The binder covers a surface of KorA, a protein from Burkholderiaceae, made up mainly of a helix and the loop leading into it, where tryptophans lie among charged side chains. The binder is a 117-residue nanobody, and both chains are numbered sequentially rather than by an antibody scheme. All structures and outcomes are computed, not measured, with each effect judged by comparing predicted interfaces.

Target sequence: MQNRTVPMGIALSDVDDAFATGKASNVTIEGHGPKSWRVTFTVPDPRTGEPQLFTVLTQRGKIREWADPRNLLEWLADRYAVSEGSFVMLKEGDNRESEEGEP

Starting binder: QVQLVESGGGLVQAGGSLRLSCAASGISIGFVVMAWYRQDPGKQRALVARIASNGNTYYDDSVKGRFTISRDNAKNTVHLQMNSLKPEDTAVYYCNARDYEVEKEYWGQGTQVTVSS

The predicted pose of the binder on its target:
């Protein structure tokens, strides 16, 4: 039985570190609705080397969402020099909740 | 709260130079896209120059080679060095910050630049 992977939420400073060290890859923007866009990426687990899936949290510990995916794309390009990635449009009923990340 | 305060505008003869400054507070300019816009009477604001958070710059063709956008992250200021000014450069110039992380855009109050022949 296949399980869908739920991203771990991490603070913006940890996202910055992941991209600055070159460890972040597989950048994907996720459509959760017409005004609800998120980003995920992978970082290898330092112990096992297996890709772990992350998303970015707000300062209040909620998953950061963009209302306009153009702004998300510009944020990725400007802040992290991301020039390529993937998108997925999640269907209604794909309703898993992400947990807050840990410091 | 985010504030952008322009300074350095004024009256200058054609061929002269001005240096515009934009002091930012409430944001760190190193993490946002900073820009200068101009507004002619009765028209929408038009992009003059832009500096991305990674330092990449963009200039409108009409100012390329004459204007230079730069920033000082330590002082949280952005500058527009305006050389070889022409009467057609006369406009109100606005500092702009765009924070794509939180989907917010901020404007200064504008500074008048007047170039006399």
């Amino acid at each position: 039985m296949q399980n869908r992977t739920v991203p771990m939420g991490i603070a913006l400073s940890d996202v910055d570190d992941a991209f600055a060290t070159g460890k972040a890859s597989n950048v994907t923007i996720e459509g959760h609705g017409p005004k609800s866009w998120r980003v995920t990426f992978t970082v290898p687990d330092p112990r096992t080397g297996e890709p772990q899936l992350f998303t970015v949290l707000t300062q209040r510990g909620k998953i950061r969402e963009w209302a306009d995916p153009r702004n998300l794309l510009e944020w990725l390009a400007d802040r992290y020099a991301v020039s390529e990635g993937s998108f997925v449009m999640l269907k209604e009923g794909d309703n898993r909740e992400s947990e807050e990340g840990e410091p | 709260q985010v504030q952008l305060v322009e300074s350095g505008g004024g009256l200058v003869q054609a061929g002269g130079s001005l240096r515009l400054s934009c002091a930012a507070s409430g944001i760190s300019i190193g993490f946002v896209v900073m820009a200068w816009y101009r507004q002619d009477p009765g028209k929408q604001r038009a992009l003059v120059a832009r500096i991305a958070s990674n330092g990449n710059t963009y200039y409108d063709d009409s100012v390329k080679g004459r204007f230079t956008i730069s920033r000082d992250n330590a002082k949280n200021t952005v500058h527009l060095q305006m050389n070889s000014l022409k009467p057609e450069d006369t406009a109100v110039y606005y500092c702009n910050a765009r924070d794509y992380e939180v989907e917010k855009e901020y404007w200064g109050q504008g500074t008048q630049v007047t170039v006399s022949s």

Initially, the binder's Val33 (CDR1) and Ser53 (CDR2) meet Asp78 on the target helix, while its Tyr100, Glu101 and Glu103 (CDR3) span the helix and loop.

## Variant 1

Glu101→Phe with Glu103→Ala ranks about level with the starting design, which is kept. The binder adopts a different pose: Phe101 lies against target Val43 to Pro46, Gln52 and Phe54, while Ala103 keeps none of the glutamate's hydrogen bonds. A similar rank can thus conceal a different interface.

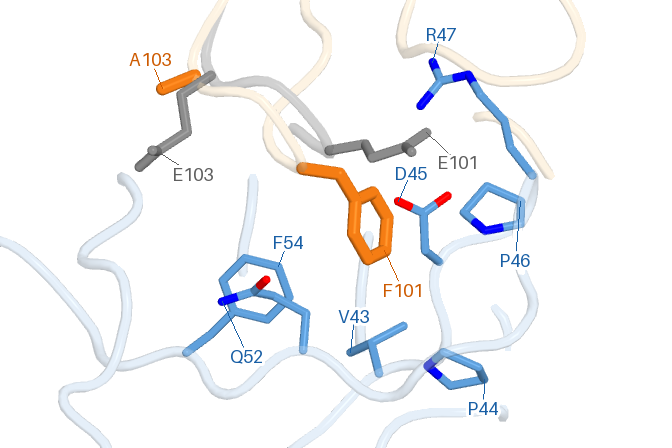
Glu101→Phe and Glu103→Ala near target Val43 to Arg47, Gln52 and Phe54, with the old binder laid onto the new pose (old side chains gray, new orange, target blue). Throughout, dashed lines are the polar contacts of just the one model drawn; some don't hold up in repeat predictions, and the text doesn't count them.

## Variant 2

Ser53→Thr with Tyr100→Trp ranks far lower. Ser53 hydrogen-bonds to target Asp78, and Tyr100 rests against target Asn71, Glu74 and Trp75. With both enlarged, the binder cannot be placed reliably, and this pair alone cannot show which mutation is responsible.

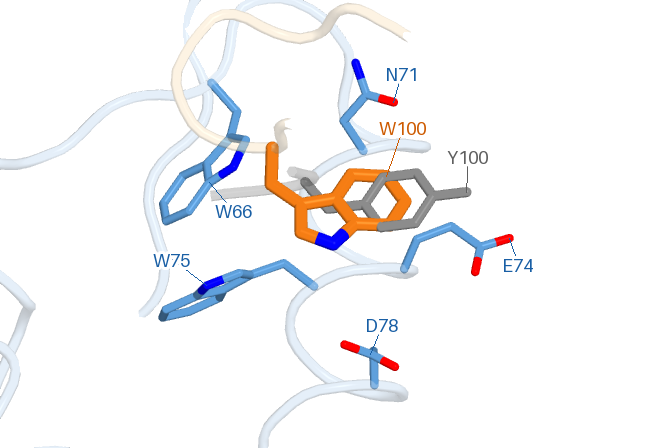
Tyr100→Trp beside target Trp66, Asn71, Glu74, Trp75 and Asp78.

## Variant 3

Combining Asn54→Tyr and Tyr100→Asp brings a large predicted loss. The binder's Asn54, in CDR2, only grazes target Asp78 beforehand, and no dependable pose emerges afterwards. A carboxylate at position 100 could be repelled by target Glu74, although added bulk at 54 may also matter.

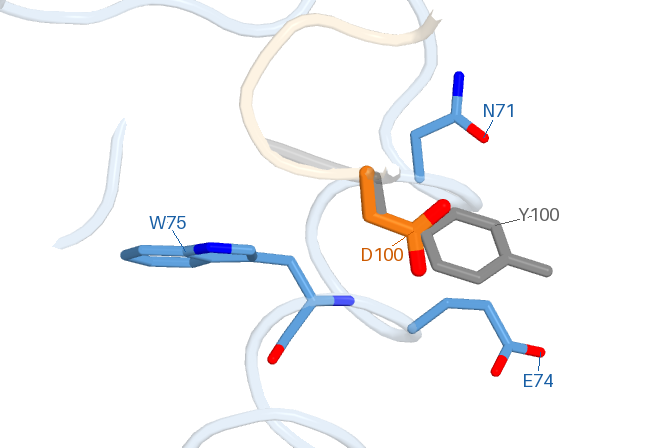
Tyr100→Asp overlaid on the earlier pose, with target Asn71, Glu74 and Trp75.

## Variant 4

Tyr100→Lys alone is predicted to be severely damaging, and leaves the binding mode uncertain. Lysine could in principle pair with target Glu74, but a flexible, charged chain is probably a poor substitute for the ring's nonpolar packing against the helix.

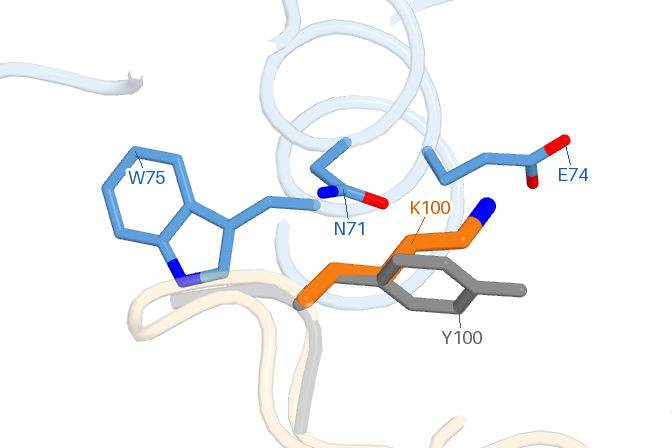
Tyr100→Lys overlaid on the earlier pose, with target Asn71, Glu74 and Trp75.

## Variant 5

With Ser53→Lys and Tyr100→Asn, the modelled interface deteriorates sharply. No trustworthy pose remains to inspect. Lysine may be too long for the serine's place beside target Asp78, and asparagine offers less packing surface than tyrosine, but the effects are not separated.

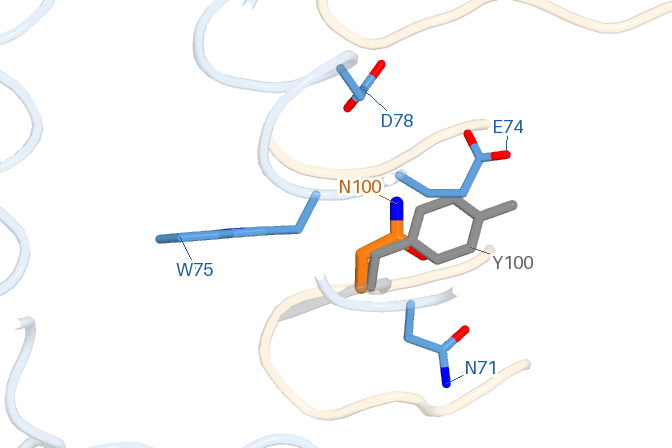
Tyr100→Asn overlaid on the earlier pose, with target Asn71, Glu74, Trp75 and Asp78.

## Variant 6

Glu101→Phe on its own ranks higher and gives the best design so far. The glutamate's salt bridges to target Arg64 and Arg79 disappear, and its backbone hydrogen bond moves from target Trp66 to Arg64. The new ring nestles among target Leu12, Val56, Arg64, Trp66 and Trp75. Covering this largely hydrophobic patch appears to be worth more than pairing with the arginines around it.

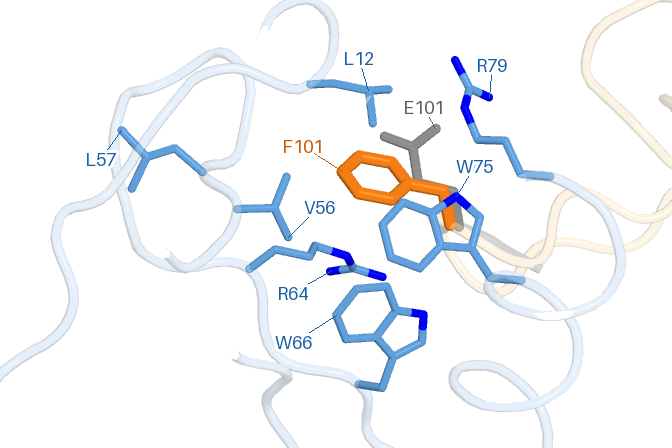
Glu101→Phe among target Leu12, Val56, Arg64, Trp66, Trp75 and Arg79.

## Variant 7

Phe101→His ranks far below the best design so far. Histidine still touches target Trp66 and Trp75 but loses Leu12, Val56 and Arg64. Aromatic character alone seems insufficient, the smaller, more polar ring being a weaker match for the patch.

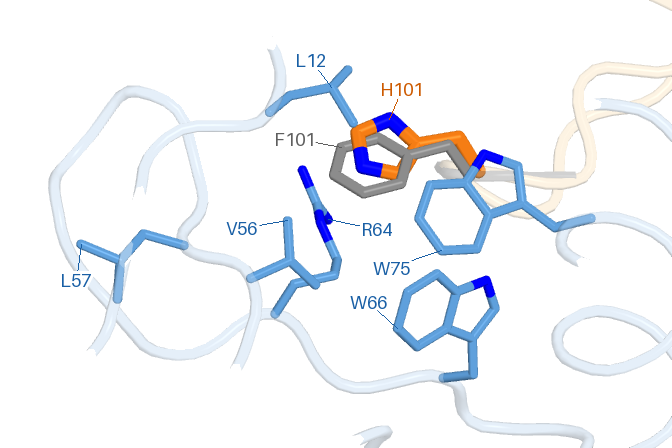
Phe101→His among target Leu12, Val56, Arg64, Trp66 and Trp75.

## Variant 8

Glu103→Asp is a predicted loss. Glu103 now forms a salt bridge with target Arg64 and hydrogen-bonds to target Asn71 and the backbone of Ala67 and Asp68. In the variant the pose changes, and aspartate makes no lasting contact. As the charge is conserved, the glutamate's extra reach is probably what counts.

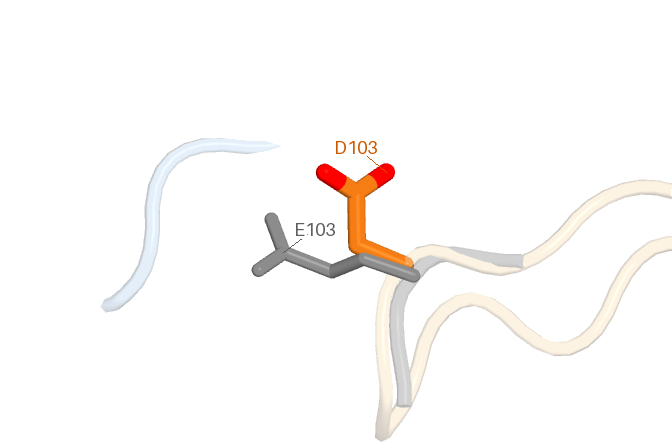
Glu103→Asp, with the old binder laid onto the new pose and no target residue near enough to draw.

## Variant 9

Val102→Asp, in CDR3, is predicted to be highly damaging. Valine only brushes target Arg64, and aspartate target Asn71, so direct contacts explain little. Elsewhere, the binder's Val33, Tyr100 and Phe101 lose packing against target Asp78, Asn71 and Val56, respectively. New links from binder Arg98 to target Glu74 and from Tyr100 to target Asp78 evidently do not compensate, suggesting an unfavorable shift of the loop.

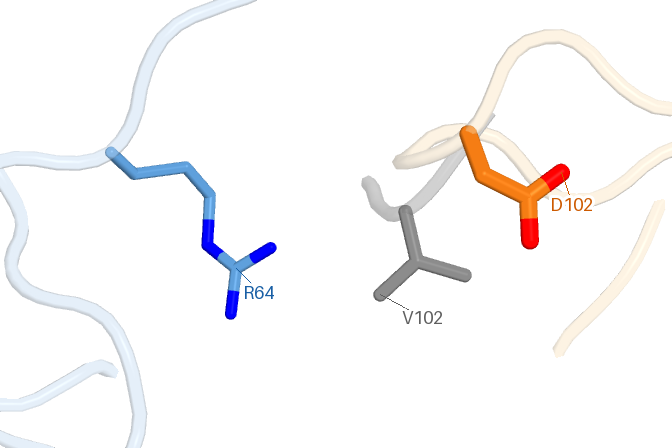
Val102→Asp near target Arg64.

## Variant 10

Val33→Ser improves the modelled interface and is carried forward with Phe101. Valine merely leans on target Asp78, whereas serine hydrogen-bonds to it, and the binder's Asn54 and Tyr100 also come to pack against this aspartate. A small hydroxyl side chain plausibly suits the carboxylate better while letting its neighbors approach.

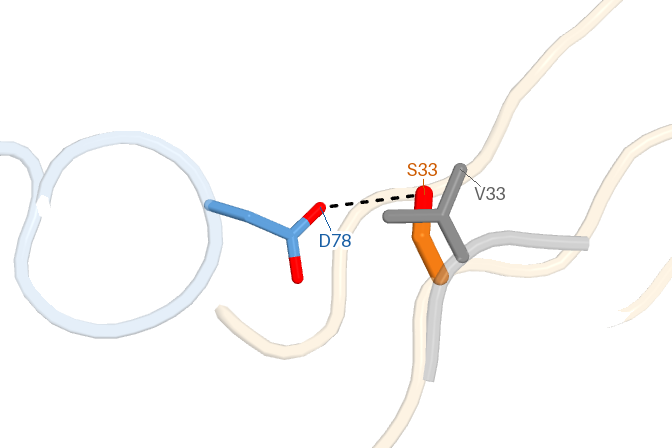
Val33→Ser beside target Asp78.

## Variant 11

Ser53→Trp produces a large predicted loss. Serine engages target Asp78 through both side chain and backbone, while the variant has no reliable placement. So close an approach probably leaves no room for an indole.

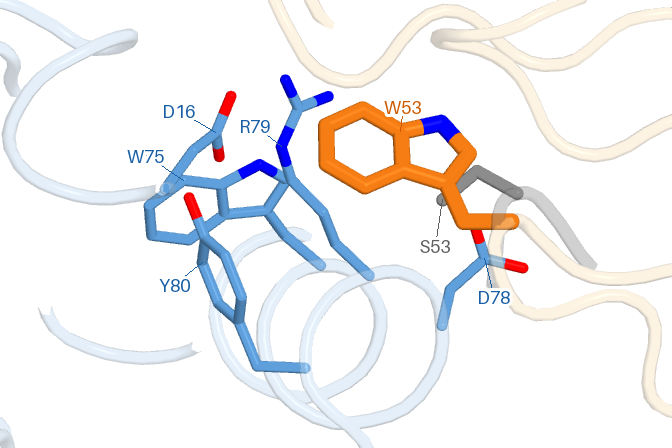
Ser53→Trp overlaid on the earlier pose, with target Asp16, Trp75, Asp78, Arg79 and Tyr80.

## Variant 12

Asn54→Asp ranks much lower. In the best design so far, Asn54 hydrogen-bonds to the backbone of target Ala77 and Asp78; with aspartate, the pose is unresolved. A likely cause is the exchange of an amide donor for a negative charge, facing backbone carbonyls near the helix end.

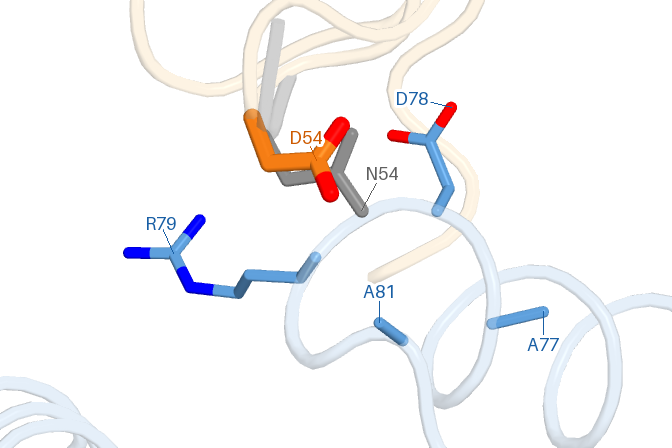
Asn54→Asp overlaid on the earlier pose, with target Ala77, Asp78, Arg79 and Ala81.

## Variant 13

Tyr100→Trp, this time alone, ranks lower. Tryptophan preserves the backbone hydrogen bond to target Trp66 and the packing against target Asn71, Glu74, Trp75 and Asp78, and binder Phe31 gains contact with target Arg79. These contacts do not account for the loss.

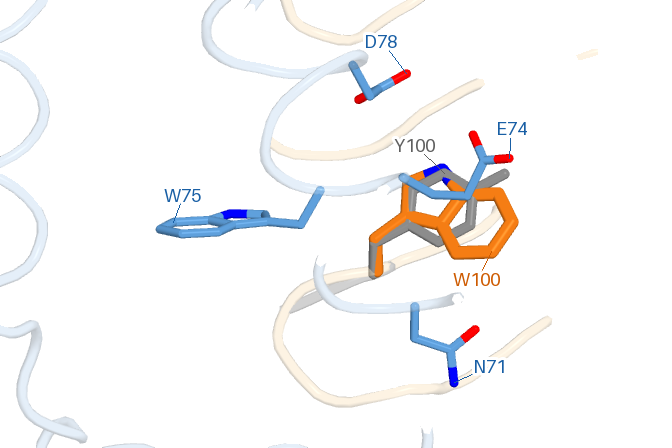
Tyr100→Trp against target Asn71, Glu74, Trp75 and Asp78.

## Variant 14

Together, Asn54→Leu and Tyr100→Asn are predicted to be strongly damaging. Leu54 touches target Arg79 but loses the asparagine's hydrogen bonds, and binder Ser33 loses its bond to target Asp78. Asn100 also leaves that aspartate, although it and binder Arg98 gain polar links to target Glu74. The loss plausibly reflects the dismantled network around target Asp78, to which either mutation may contribute.

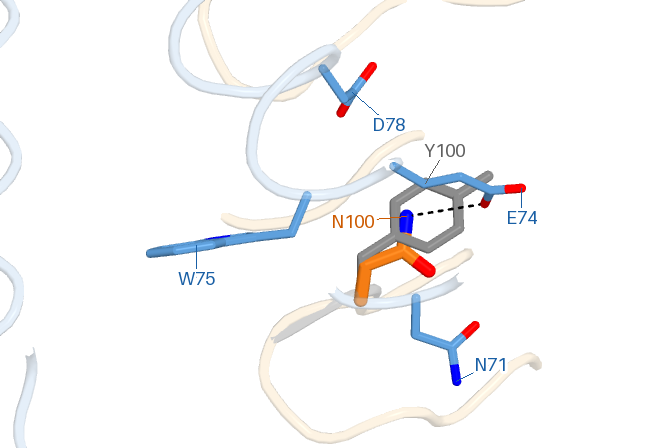
Tyr100→Asn against target Asn71, Glu74, Trp75 and Asp78.

## Variant 15

Tyr100→Leu is predicted to be tolerated, with about the same rank, so tyrosine stays. Leucine loses target Asn71 but retains the backbone bond to Trp66 and packing against Glu74, Trp75 and Asp78. A ring therefore seems dispensable if nonpolar packing persists, though a new salt bridge from binder Arg98 to target Glu74 may help.

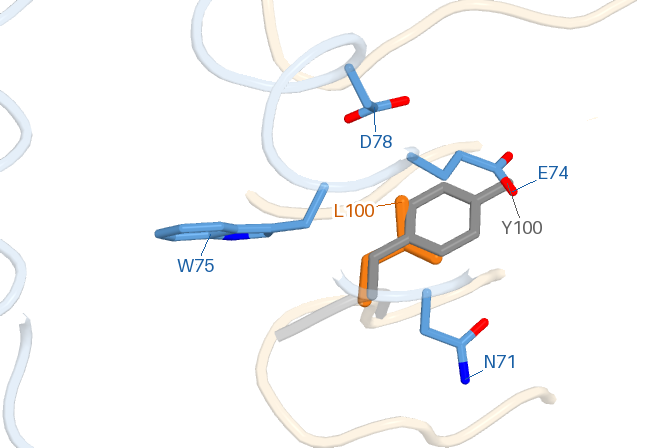
Tyr100→Leu against target Asn71, Glu74, Trp75 and Asp78.

## Variant 16

Phe31→Gly with Ser53→Ala yields a predicted gain, and both join the best design so far. In CDR1, Phe31 scarcely reaches target Arg79, whereas the Gly31 backbone hydrogen-bonds to it. Ala53 gives up the hydroxyl's bonds but keeps its backbone bond to target Asp78 and packs against Asp78 and Arg79. Smaller residues may let both loops settle closer to the helix, although neither mutation can be credited individually.

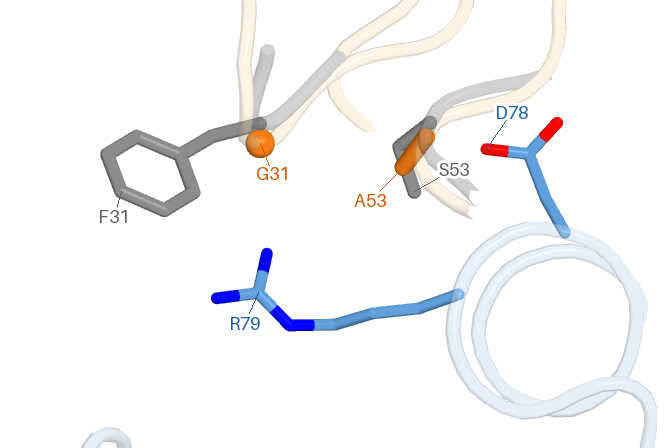
Ser53→Ala and Phe31→Gly beside target Asp78 and Arg79.

## Variant 17

Ser33→Glu and Ala53→Pro make the modelled interface deteriorate greatly, leaving no credible pose. Either could disturb the contact with target Asp78: glutamate replaces a hydrogen-bond donor with a like charge, and proline lacks a backbone NH to donate.

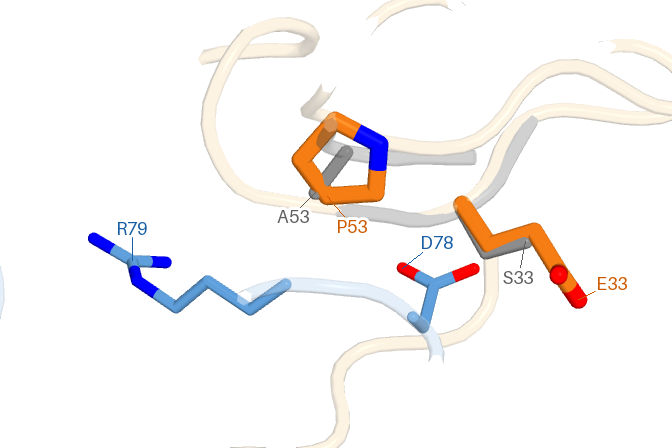
Ala53→Pro and Ser33→Glu overlaid on the earlier pose, with target Asp78 and Arg79.

## Variant 18

Glu103→Tyr ranks far lower, and the binder's position becomes uncertain. A bulky neutral ring presumably cannot reproduce the glutamate's salt bridge to target Arg64 or its hydrogen bonds along the target loop.

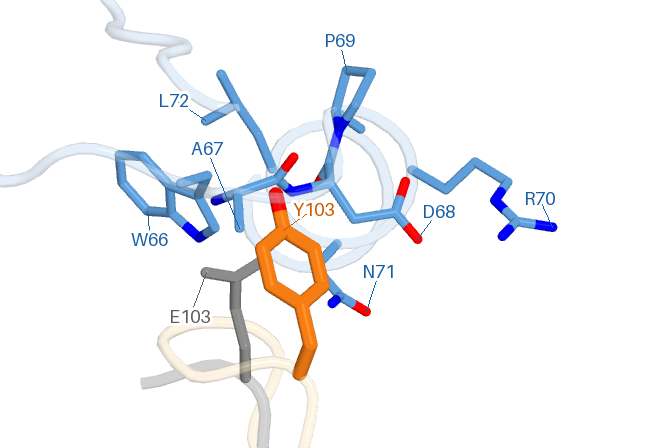
Glu103→Tyr overlaid on the earlier pose, with target Trp66 to Leu72.

## Variant 19

Gly31→Tyr with Tyr100→Phe is a predicted loss. Tyr31 lacks the glycine's backbone bond to target Arg79, and binder Ala53 stops packing against that arginine. Phe100 keeps all the tyrosine's contacts, which points toward position 31, but a cost from removing the hydroxyl cannot be excluded.

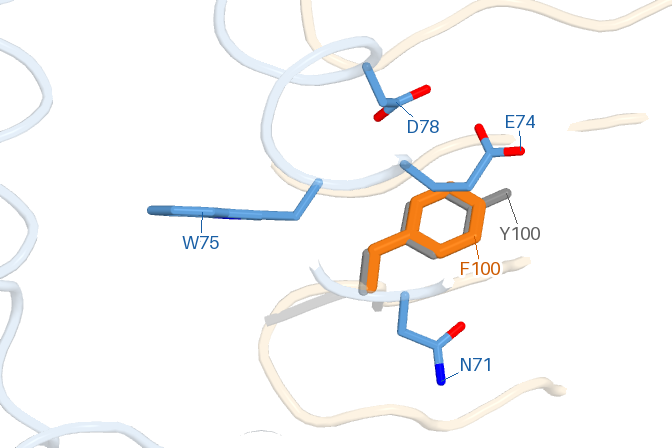
Tyr100→Phe against target Asn71, Glu74, Trp75 and Asp78.

## Final design

The best design overall is variant 16, carrying Phe31→Gly, Val33→Ser, Ser53→Ala and Glu101→Phe. It ranks far higher than the starting design, and its interface is predicted with confidence.

Final binder: QVQLVESGGGLVQAGGSLRLSCAASGISIGGVSMAWYRQDPGKQRALVARIAANGNTYYDDSVKGRFTISRDNAKNTVHLQMNSLKPEDTAVYYCNARDYFVEKEYWGQGTQVTVSS

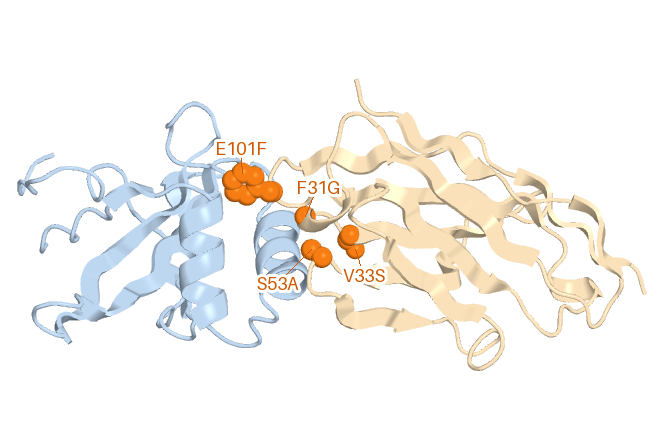
The final complex, with the target pale blue, the binder pale orange and side chains that differ from the start as orange spheres.

In CDR3, the predictions favor phenylalanine at 101 for the hydrophobic patch around target Leu12, Val56, Trp66 and Trp75, and tyrosine or leucine at 100 to pack against the helix. Glutamate at 103 appears to have the length and charge needed for target Arg64 and the loop backbone. In CDR1 and CDR2, they favor compact residues around target Asp78 and Arg79: serine at 33 and asparagine at 54 for hydrogen bonds, with glycine at 31 and alanine at 53 as a pair.

The predictions argue against aspartate at binder positions 54 and 102, tryptophan at 53, lysine or tryptophan at 100, histidine at 101, and aspartate or tyrosine at 103. Small polar residues at 100, tyrosine at 31, glutamate at 33 and proline at 53 also look unfavorable, although each appears only alongside another mutation.